# Designing a minibinder against phage tail protein X

The target is phage tail protein X.

Target sequence: MKIPEKRVVVELEDMSLDLICFQHAMAVLREHIQVGAVSGYLESTLEANPEIAKYGALLPRGLTVLLPEFALHNPQSMVKRLWD

Starting binder sequence: SFYEPREVKSEEEFRRVAARAILELARARSEEGRATYMFDGARIMIYFKDGSVRARIADEDGRTFLVRVPASSPGVAEDLLDRILRVLEARRAQ

Predicted complex (target, then binder):
């Protein structure tokens, strides 16, 4: 299962890259998102936007962000609660 | 990484950890700090900007919300937490 590539324009004030990534991932995965399944998605997005770090924590309105295609990890380990 | 949220499973824990973060942000008045939580199916980013402590809330349905309280408010943590929790409650009731 993959999160598809998407170009988004920041339309709201006080948006951050992690919130944009979260919303796109949730729109694709709906109610099945698990933290481990999207591990590395934000980092891949930072790599796809090499100059985005200069804006700091909050992105300016009008900025175009490339959300890369991202292959999901296997969502669960057989021992995800090893000491349960 | 500044992107890693703190996962919180109960409202009691959320109130406790977020209240501390809100007070620290209000005291520091620095736009470089933030605290991010995953709670109740939403991603909640708390930060300081333009004299206010603010929360940007992104829910599972793709909706986003913004709430704020002046950083000088005597009850800034309680006031902002009440606004955050009202947003979370209202969107679940729909």
């Amino acid at each position: 299962m993959k999160i598809p590539e998407k170009r988004v324009v920041v339309e709201l004030e006080d948006m951050s890259l992690d919130l944009i990534c979260f919303q796109h991932a949730m729109a694709v995965l709906r109610e099945h998102i698990q933290v481990g399944a999207v591990s590395g998605y934000l980092e891949s997005t930072l790599e796809a936007n090499p100059e985005i770090a200069k804006y700091g924590a909050l992105l300016p309105r009008g900025l175009t962000v490339l959300l890369p295609e991202f292959a999901l990890h296997n969502p669960q380990s057989m021992v995800k609660r090893l000491w349960d | 990484s500044f992107y890693e949220p703190r996962e919180v499973k109960s409202e009691e824990e959320f109130r406790r950890v977020a209240a501390r973060a809100i007070l620290e942000l209000a005291r520091a008045r620095s736009e470089e700090g933030r605290a991010t939580y995953m709670f109740d199916g939403a991603r909640i980013m708390i930060y300081f900007k333009d004299g206010s402590v603010r929360a940007r809330i992104a829910d599972e349905d793709g909706r986003t919300f913004l709430v704020r309280v002046p950083a000088s408010s005597p009850g800034v943590a309680e006031d902002l937490l009440d606004r955050i929790l009202r947003v979370l409650e209202a969107r679940r009731a729909q």

All structures and outcomes described here are computed predictions, and none has been checked in the laboratory.

## The binder's sheet and loops around target Asp14 and Asp18

Design 1. With the starting binder as the parent, what do M45F, R54S and G62L do together?

Result: The design ranks lower, and the parent stays. In the parent's sheet, Met45 rests against target Ser16, Leu19 and Leu58, Arg54 forms a salt bridge with target Asp14, and Gly62 makes a backbone hydrogen bond to target Gln23. The mutant cannot be placed reliably on the target, so its contacts are unknown and no single mutation can be blamed.

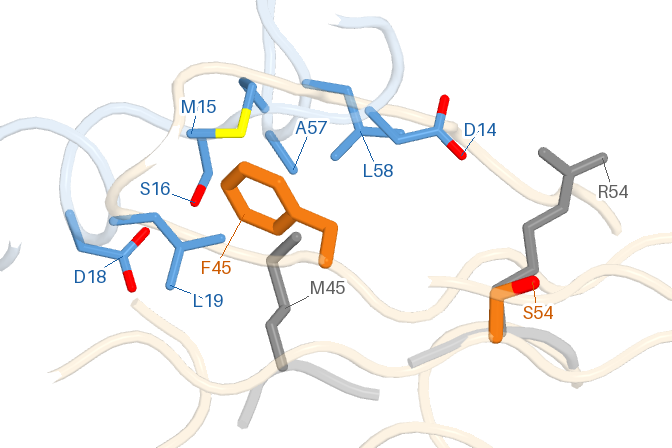
M45F and R54S are laid onto the parent's pose, with old side chains in gray, new ones in orange and target residues, including Asp14, Leu19 and Leu58, in blue. Each close-up shows one of several predicted models, with close polar atoms joined by dashes; a bond that most other predictions lack is treated as absent in the text.

Design 2. How does the binder fare with S1Y, M45Y and R63H?

Result: It is a poorer predicted binder, with no dependable pose. The parent's Ser1 only grazes target Glu43, while its Arg63 makes a backbone hydrogen bond to target Gln23. An aromatic ring may be too bulky for the site of binder Met45, although that mutation is not isolated.

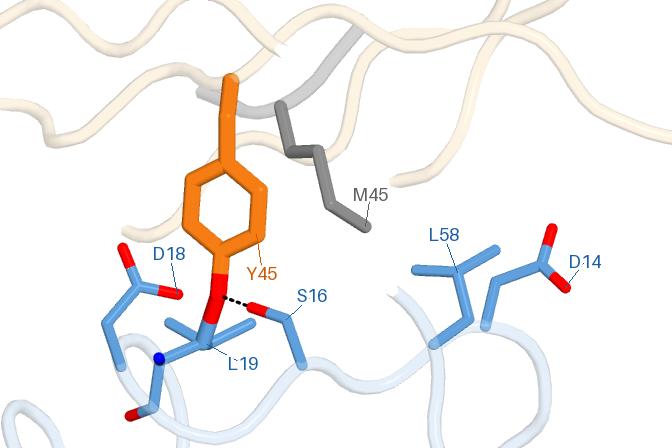
M45Y is shown with target Ser16, Leu19 and Leu58.

Design 3. What does R63H do alone?

Result: The ranking is about the same, and the parent is kept. In the binder's fourth strand, the hydrogen bond to target Gln23 fades to a glancing contact, and binder Met45 loses touch with target Leu19. This tolerance suggests that design 2 suffers from its other mutations.

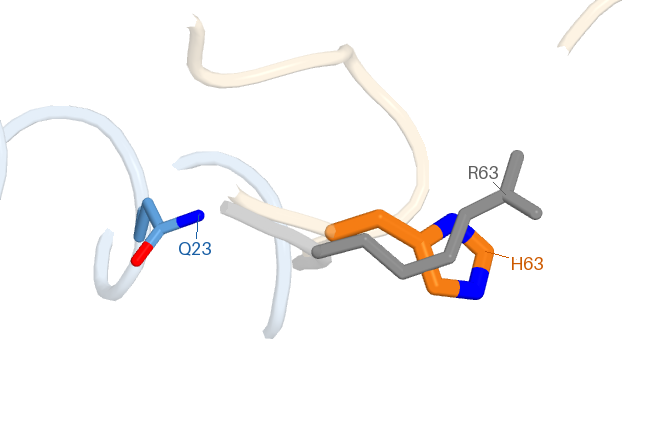
R63H is shown beside target Gln23.

Design 4. What follows from K9E, R34H and R54P?

Result: The set is expected to reduce affinity, and no trustworthy complex emerges. Binder Lys9 has no steady partner, but Arg34 and Arg54 form salt bridges with target Asp18 and Asp14, respectively. Removing positive charges opposite these acids could be costly, as could putting proline in a strand.

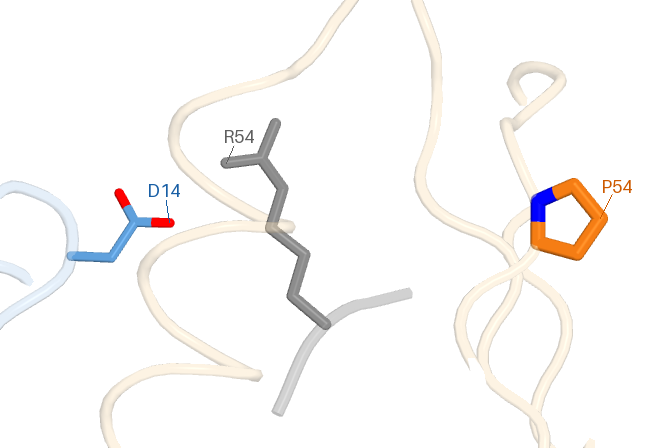
R54P is overlaid on the parent's pose near target Asp14.

Design 5. What happens with Y3F, E7K and K49Q?

Result: The predicted effect is negative. In the parent, loop residue Tyr3 lies against target Leu42 and Leu46, Glu7 touches target Val35, and Lys49 pairs with target Asp14. Glutamine cannot supply that salt bridge, but the mutant's position is too uncertain to show which change matters.

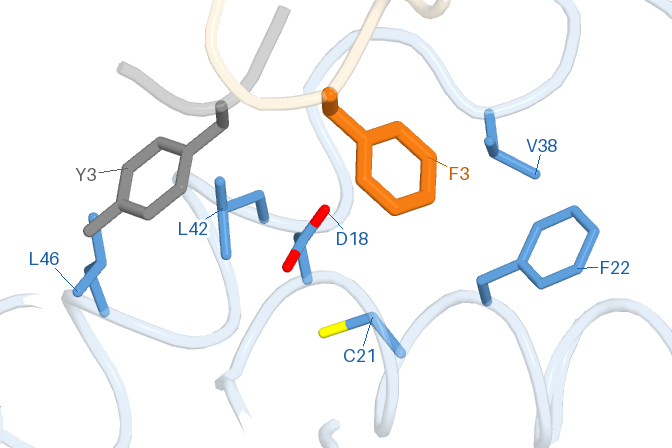
Y3F appears with target residues including Phe22, Leu42 and Leu46.

Design 6. How do M45L, D59L and R63Y compare with the parent?

Result: They are predicted to diminish binding, and the binding mode is unresolved. Binder Asp59 only brushes target Phe22, whereas Met45 and Arg63 have the firmer contacts described above. All three designs replacing Met45 rank lower, though each carries other mutations.

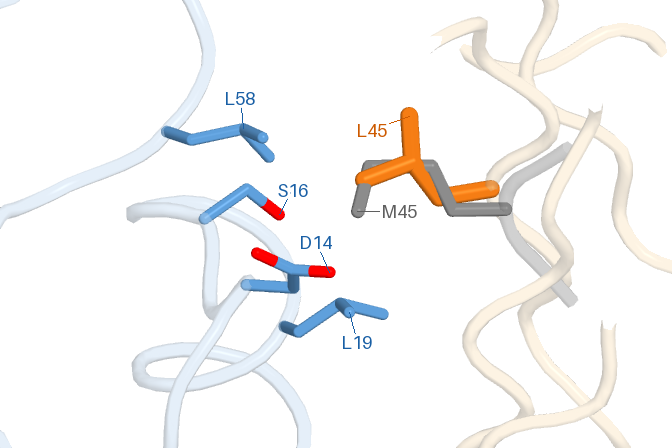
M45L is drawn with target Asp14, Ser16, Leu19 and Leu58.

Design 7. What is the effect of T36H?

Result: This design ranks lower and has no reliable placement. Thr36, in the binder's first strand, makes only marginal contact with target Asp18. Histidine's larger ring may not fit there, so a light contact need not mean spare room.

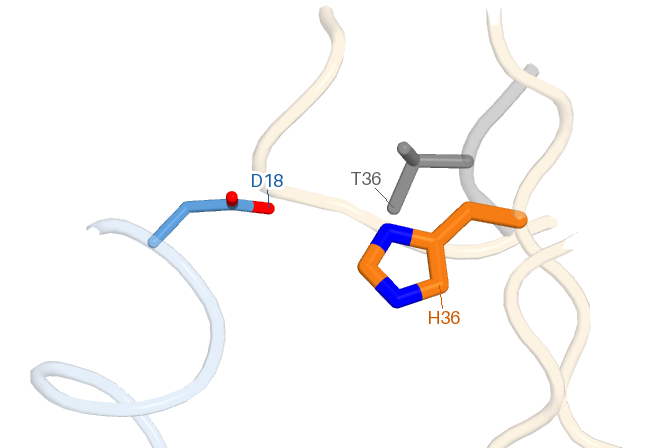
T36H is shown next to target Asp18.

Design 8. How does R56V affect the binder?

Result: It is expected to reduce affinity, and the complex cannot be modelled with confidence. From the binder's third strand, Arg56 hydrogen-bonds to the backbone of target Glu13 and Asp14 and lies against Met15 and Leu19. Valine's side chain is short and has no hydrogen-bond donors, which probably explains the loss.

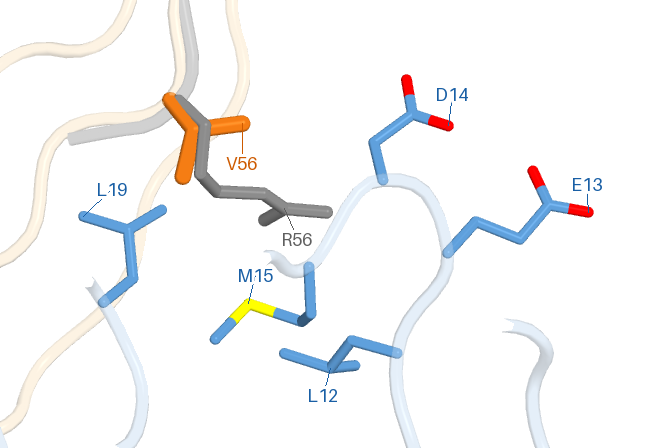
R56V is laid onto the parent's pose beside target Glu13, Asp14, Met15 and Leu19.

## The surface around target Phe22

Design 9. What does R43M do?

Result: The design is a far better predicted binder and becomes the parent. In the binder's second strand, Met43 keeps arginine's packing against target Asp18, Leu19 and Phe22 but gives up the salt bridge to Asp18. Binder Thr36 now hydrogen-bonds to that aspartate, and binder Met38 gains contact with target Val35 and Val38. A flexible, uncharged side chain seems to suit this largely hydrophobic patch, perhaps letting its neighbours settle closer.

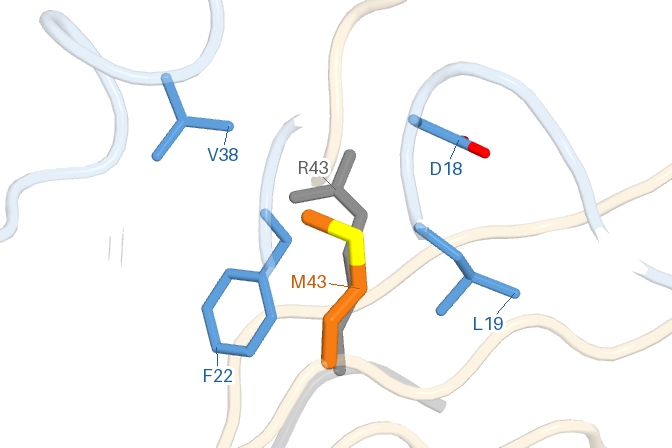
R43M is shown with target Asp18, Leu19, Phe22 and Val38.

Design 10. On this parent, what do E4P, M38L and M43Y do?

Result: Their predicted effect is negative. Binder Tyr43 retains methionine's packing partners and hydrogen-bonds to target Asp18, while binder Thr36 loses its bond to that residue. The binder's Leu38 misses target Val38, and its Pro4 skims target Ser39 where glutamate had no steady contact. Other packing is both gained and lost, so the cause is unclear.

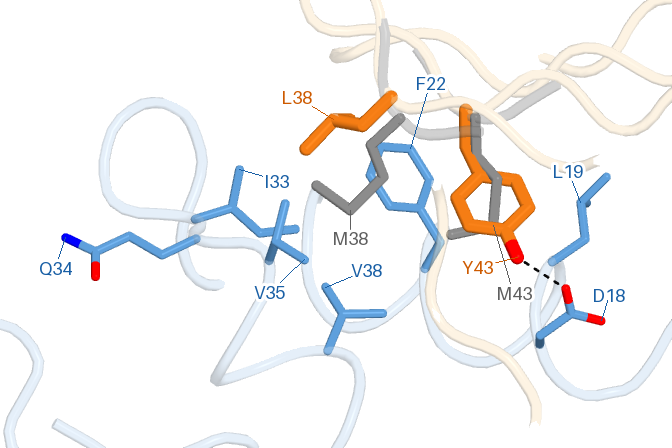
M43Y and M38L appear with target Asp18, Leu19, Phe22, Val35 and Val38.

Design 11. What about M38L by itself?

Result: The mutation is predicted to diminish binding. In the binder's first strand, leucine keeps contact with target Phe22 and Val35 but not Val38, and a new hydrogen bond from binder Arg34 to the backbone of target Ala57 does not compensate. Methionine's longer, unbranched chain probably fits this surface more closely.

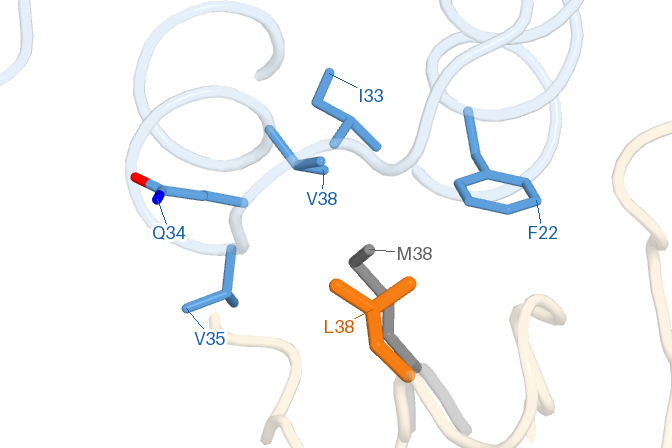
M38L is drawn beside target Phe22, Val35 and Val38.

## The loop near target Met26 and the adjoining sheet

Design 12. How does the binder respond to E60P?

Result: Predicted binding is essentially unchanged, and the mutation is not kept. In this binder loop, proline preserves glutamate's packing against target Met26 but loses the backbone hydrogen bond to target Arg30. Backbone bonding to target Gln23 shifts from binder Gly62 to Asp59 and Arg63, which may offset the loss.

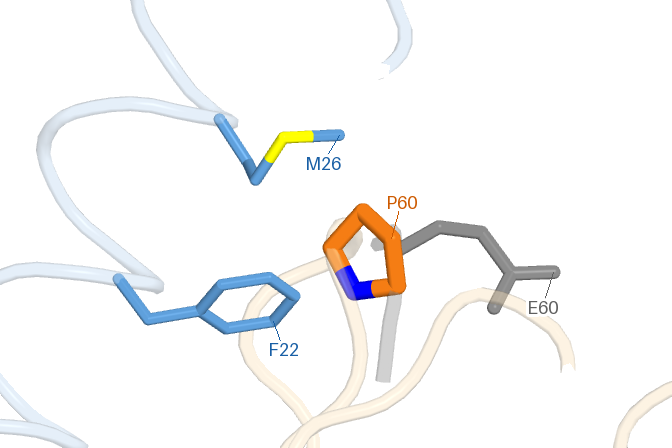
E60P is shown with target Phe22 and Met26.

Design 13. What comes of P5M, M38Y and R56N?

Result: The design ranks far lower. Binder Asn56 still reaches target Leu19 and the Asp14 backbone, but loses Glu13 and Met15. Binder Tyr38 misses target Val38, and binder Tyr3 leaves target Leu42 and Leu46. Target Asp18 gains contact with binder Met5 but loses it with Met43. The shorter side chain at position 56 is one plausible cause among several.

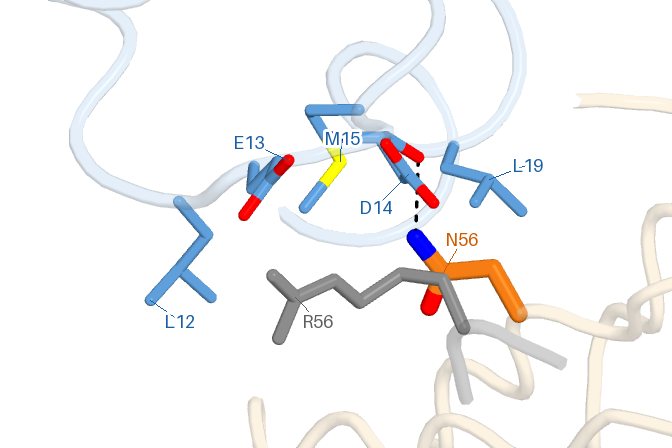
R56N appears beside target Glu13, Asp14, Met15 and Leu19.

Design 14. What if M38L and M43Y are combined with S52E?

Result: This is a poorer predicted binder than the parent. Binder position 52 has no steady target contact before or after. As in design 10, Leu38 misses target Val38, and Tyr43 bonds to target Asp18 in place of Thr36. Because M38L is unfavorable alone, tyrosine's own effect remains unknown.

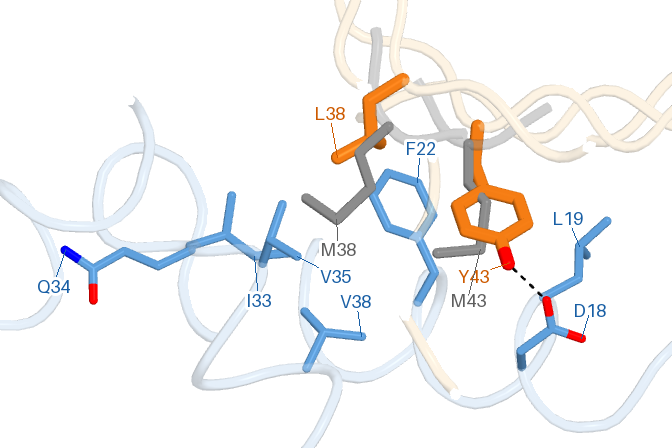
M43Y and M38L are drawn with target Asp18, Phe22, Val35 and Val38.

Design 15. What is the effect of R56M?

Result: It is expected to reduce affinity greatly. Binder Met56 touches target Asp14 and Leu19, and binder Thr64 picks up target Leu12, but the hydrogen bonds to the target backbone and the contact with its Met15 are gone. Together with R56V, this suggests that hydrophobic packing cannot replace arginine's charged, hydrogen-bonding tip.

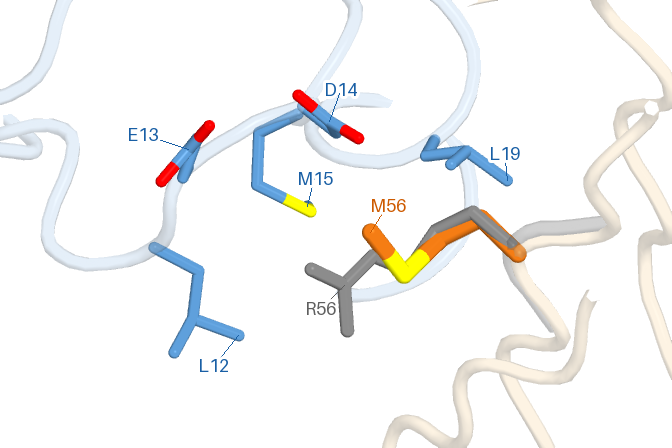
R56M is shown with target Leu12, Glu13, Asp14, Met15 and Leu19.

Design 16. How does E60Q fare?

Result: The design ranks lower. Binder Gln60 stays against target Met26 but loses the backbone bond to target Arg30, and binder Tyr3 loses target Leu42. Proline gives up the same bond without penalty, so the local contacts do not explain the difference.

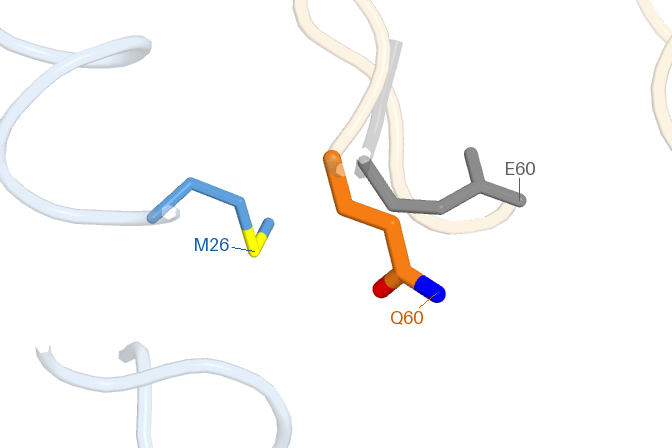
E60Q is drawn next to target Met26.

## The binder's N-terminal loop and the strands facing target Leu19 and Phe22

Design 17. What do Y3W, R56V and D61G do together?

Result: The predicted effect is strongly negative, with no credible pose. In the parent, Tyr3 contacts target Leu17, Leu42 and Leu46, Arg56 bonds to the target backbone, and Asp61 forms a salt bridge with target Arg30. R56V is unfavorable alone in design 8 and probably contributes, but the other mutations may add to the cost.

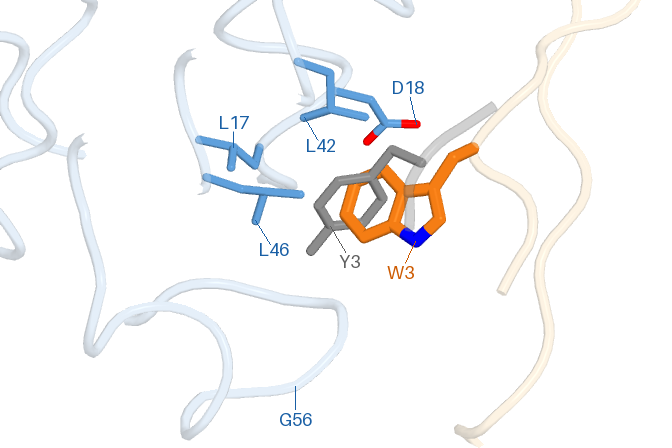
Y3W appears with target Leu17, Leu42 and Leu46.

Design 18. What happens with P5V, M38W and E60D?

Result: The combination is predicted to diminish binding sharply. Binder Val5 and Asp60 keep only faint contact with target Val35 and Met26, respectively. Binder Trp38 retains all of methionine's partners, yet binder Tyr3 loses target Leu42 and Leu46, and binder Arg34 loses target Ala57. The bulky ring may shift the binder, though it is not tested alone.

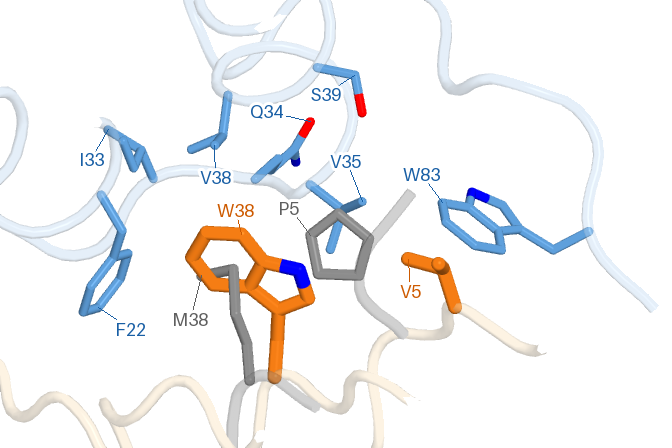
M38W and P5V are shown with target Phe22, Val35, Val38 and Ser39.

Design 19. What happens with A58V, E60D and R91A?

Result: The combination is expected to enhance affinity and becomes the parent. In the binder's third strand, Val58 keeps alanine's contacts with target Phe22 and Gln23 and adds Leu19, while binder Thr64 gains target Leu12. Binder Asp60 only grazes target Met26 and lacks the bond to Arg30. Position 91, in the binder's second helix, has no steady contact either way. Fuller hydrophobic packing by valine is a reasonable explanation, but no design isolates it.

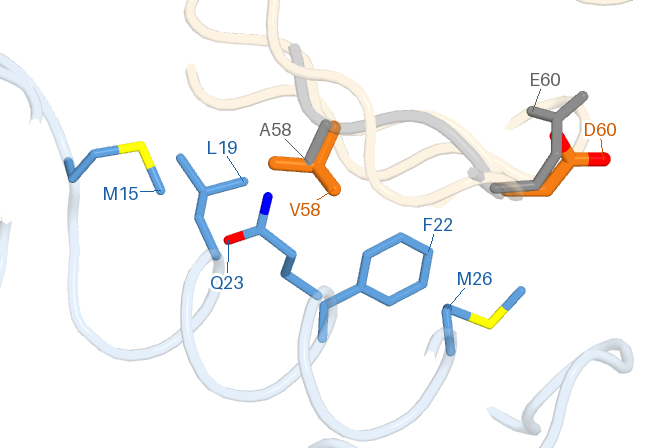
A58V and E60D are drawn with target Leu19, Phe22, Gln23 and Met26.

## The whole interface

Design 19 is the best overall. It carries R43M, A58V, E60D and R91A, ranks far higher than the starting binder, and has a confidently predicted interface.

Final binder sequence: SFYEPREVKSEEEFRRVAARAILELARARSEEGRATYMFDGAMIMIYFKDGSVRARIVDDDGRTFLVRVPASSPGVAEDLLDRILRVLEAARAQ

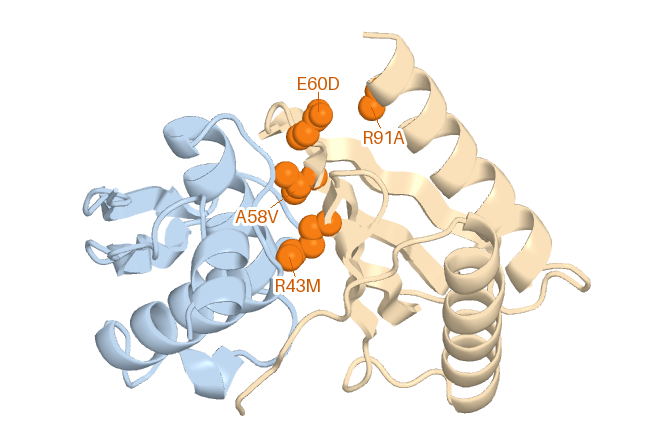
The final complex is shown with the target in pale blue, the binder in pale orange and the side chains that differ from the start as orange spheres.

The predictions favor a binder sheet that meets the target's hydrophobic surface with nonpolar side chains of moderate size. The clearest case is methionine in place of arginine at binder position 43, against target Leu19 and Phe22. Methionine is also preferred to leucine at position 38, which ends up against target Ile33, Val35 and Val38. Binder Met45 and Val58 complete the packing around target Leu19, although their support comes only from combined mutations.

Beside this patch, the predictions favor polar partners for the target's acidic residues and loop backbone. Binder Arg56 is the best supported, with the length and donors to reach the backbone of target Glu13 and Asp14. Binder Tyr47, Lys49 and Arg54 also engage target Asp14, while binder Arg34 and the small Thr36 engage target Asp18.

The modelled outcomes argue against shortening binder Arg56 or making it nonpolar, and against histidine at 36, leucine at 38 or glutamine at 60. More tentatively, they discourage aromatic rings at binder positions 38 and 45 and the removal of positive charges around target Asp14. The same arginine-to-methionine swap is predicted to boost binding greatly at position 43 and diminish it greatly at 56, so each side chain has to suit the particular piece of target it faces.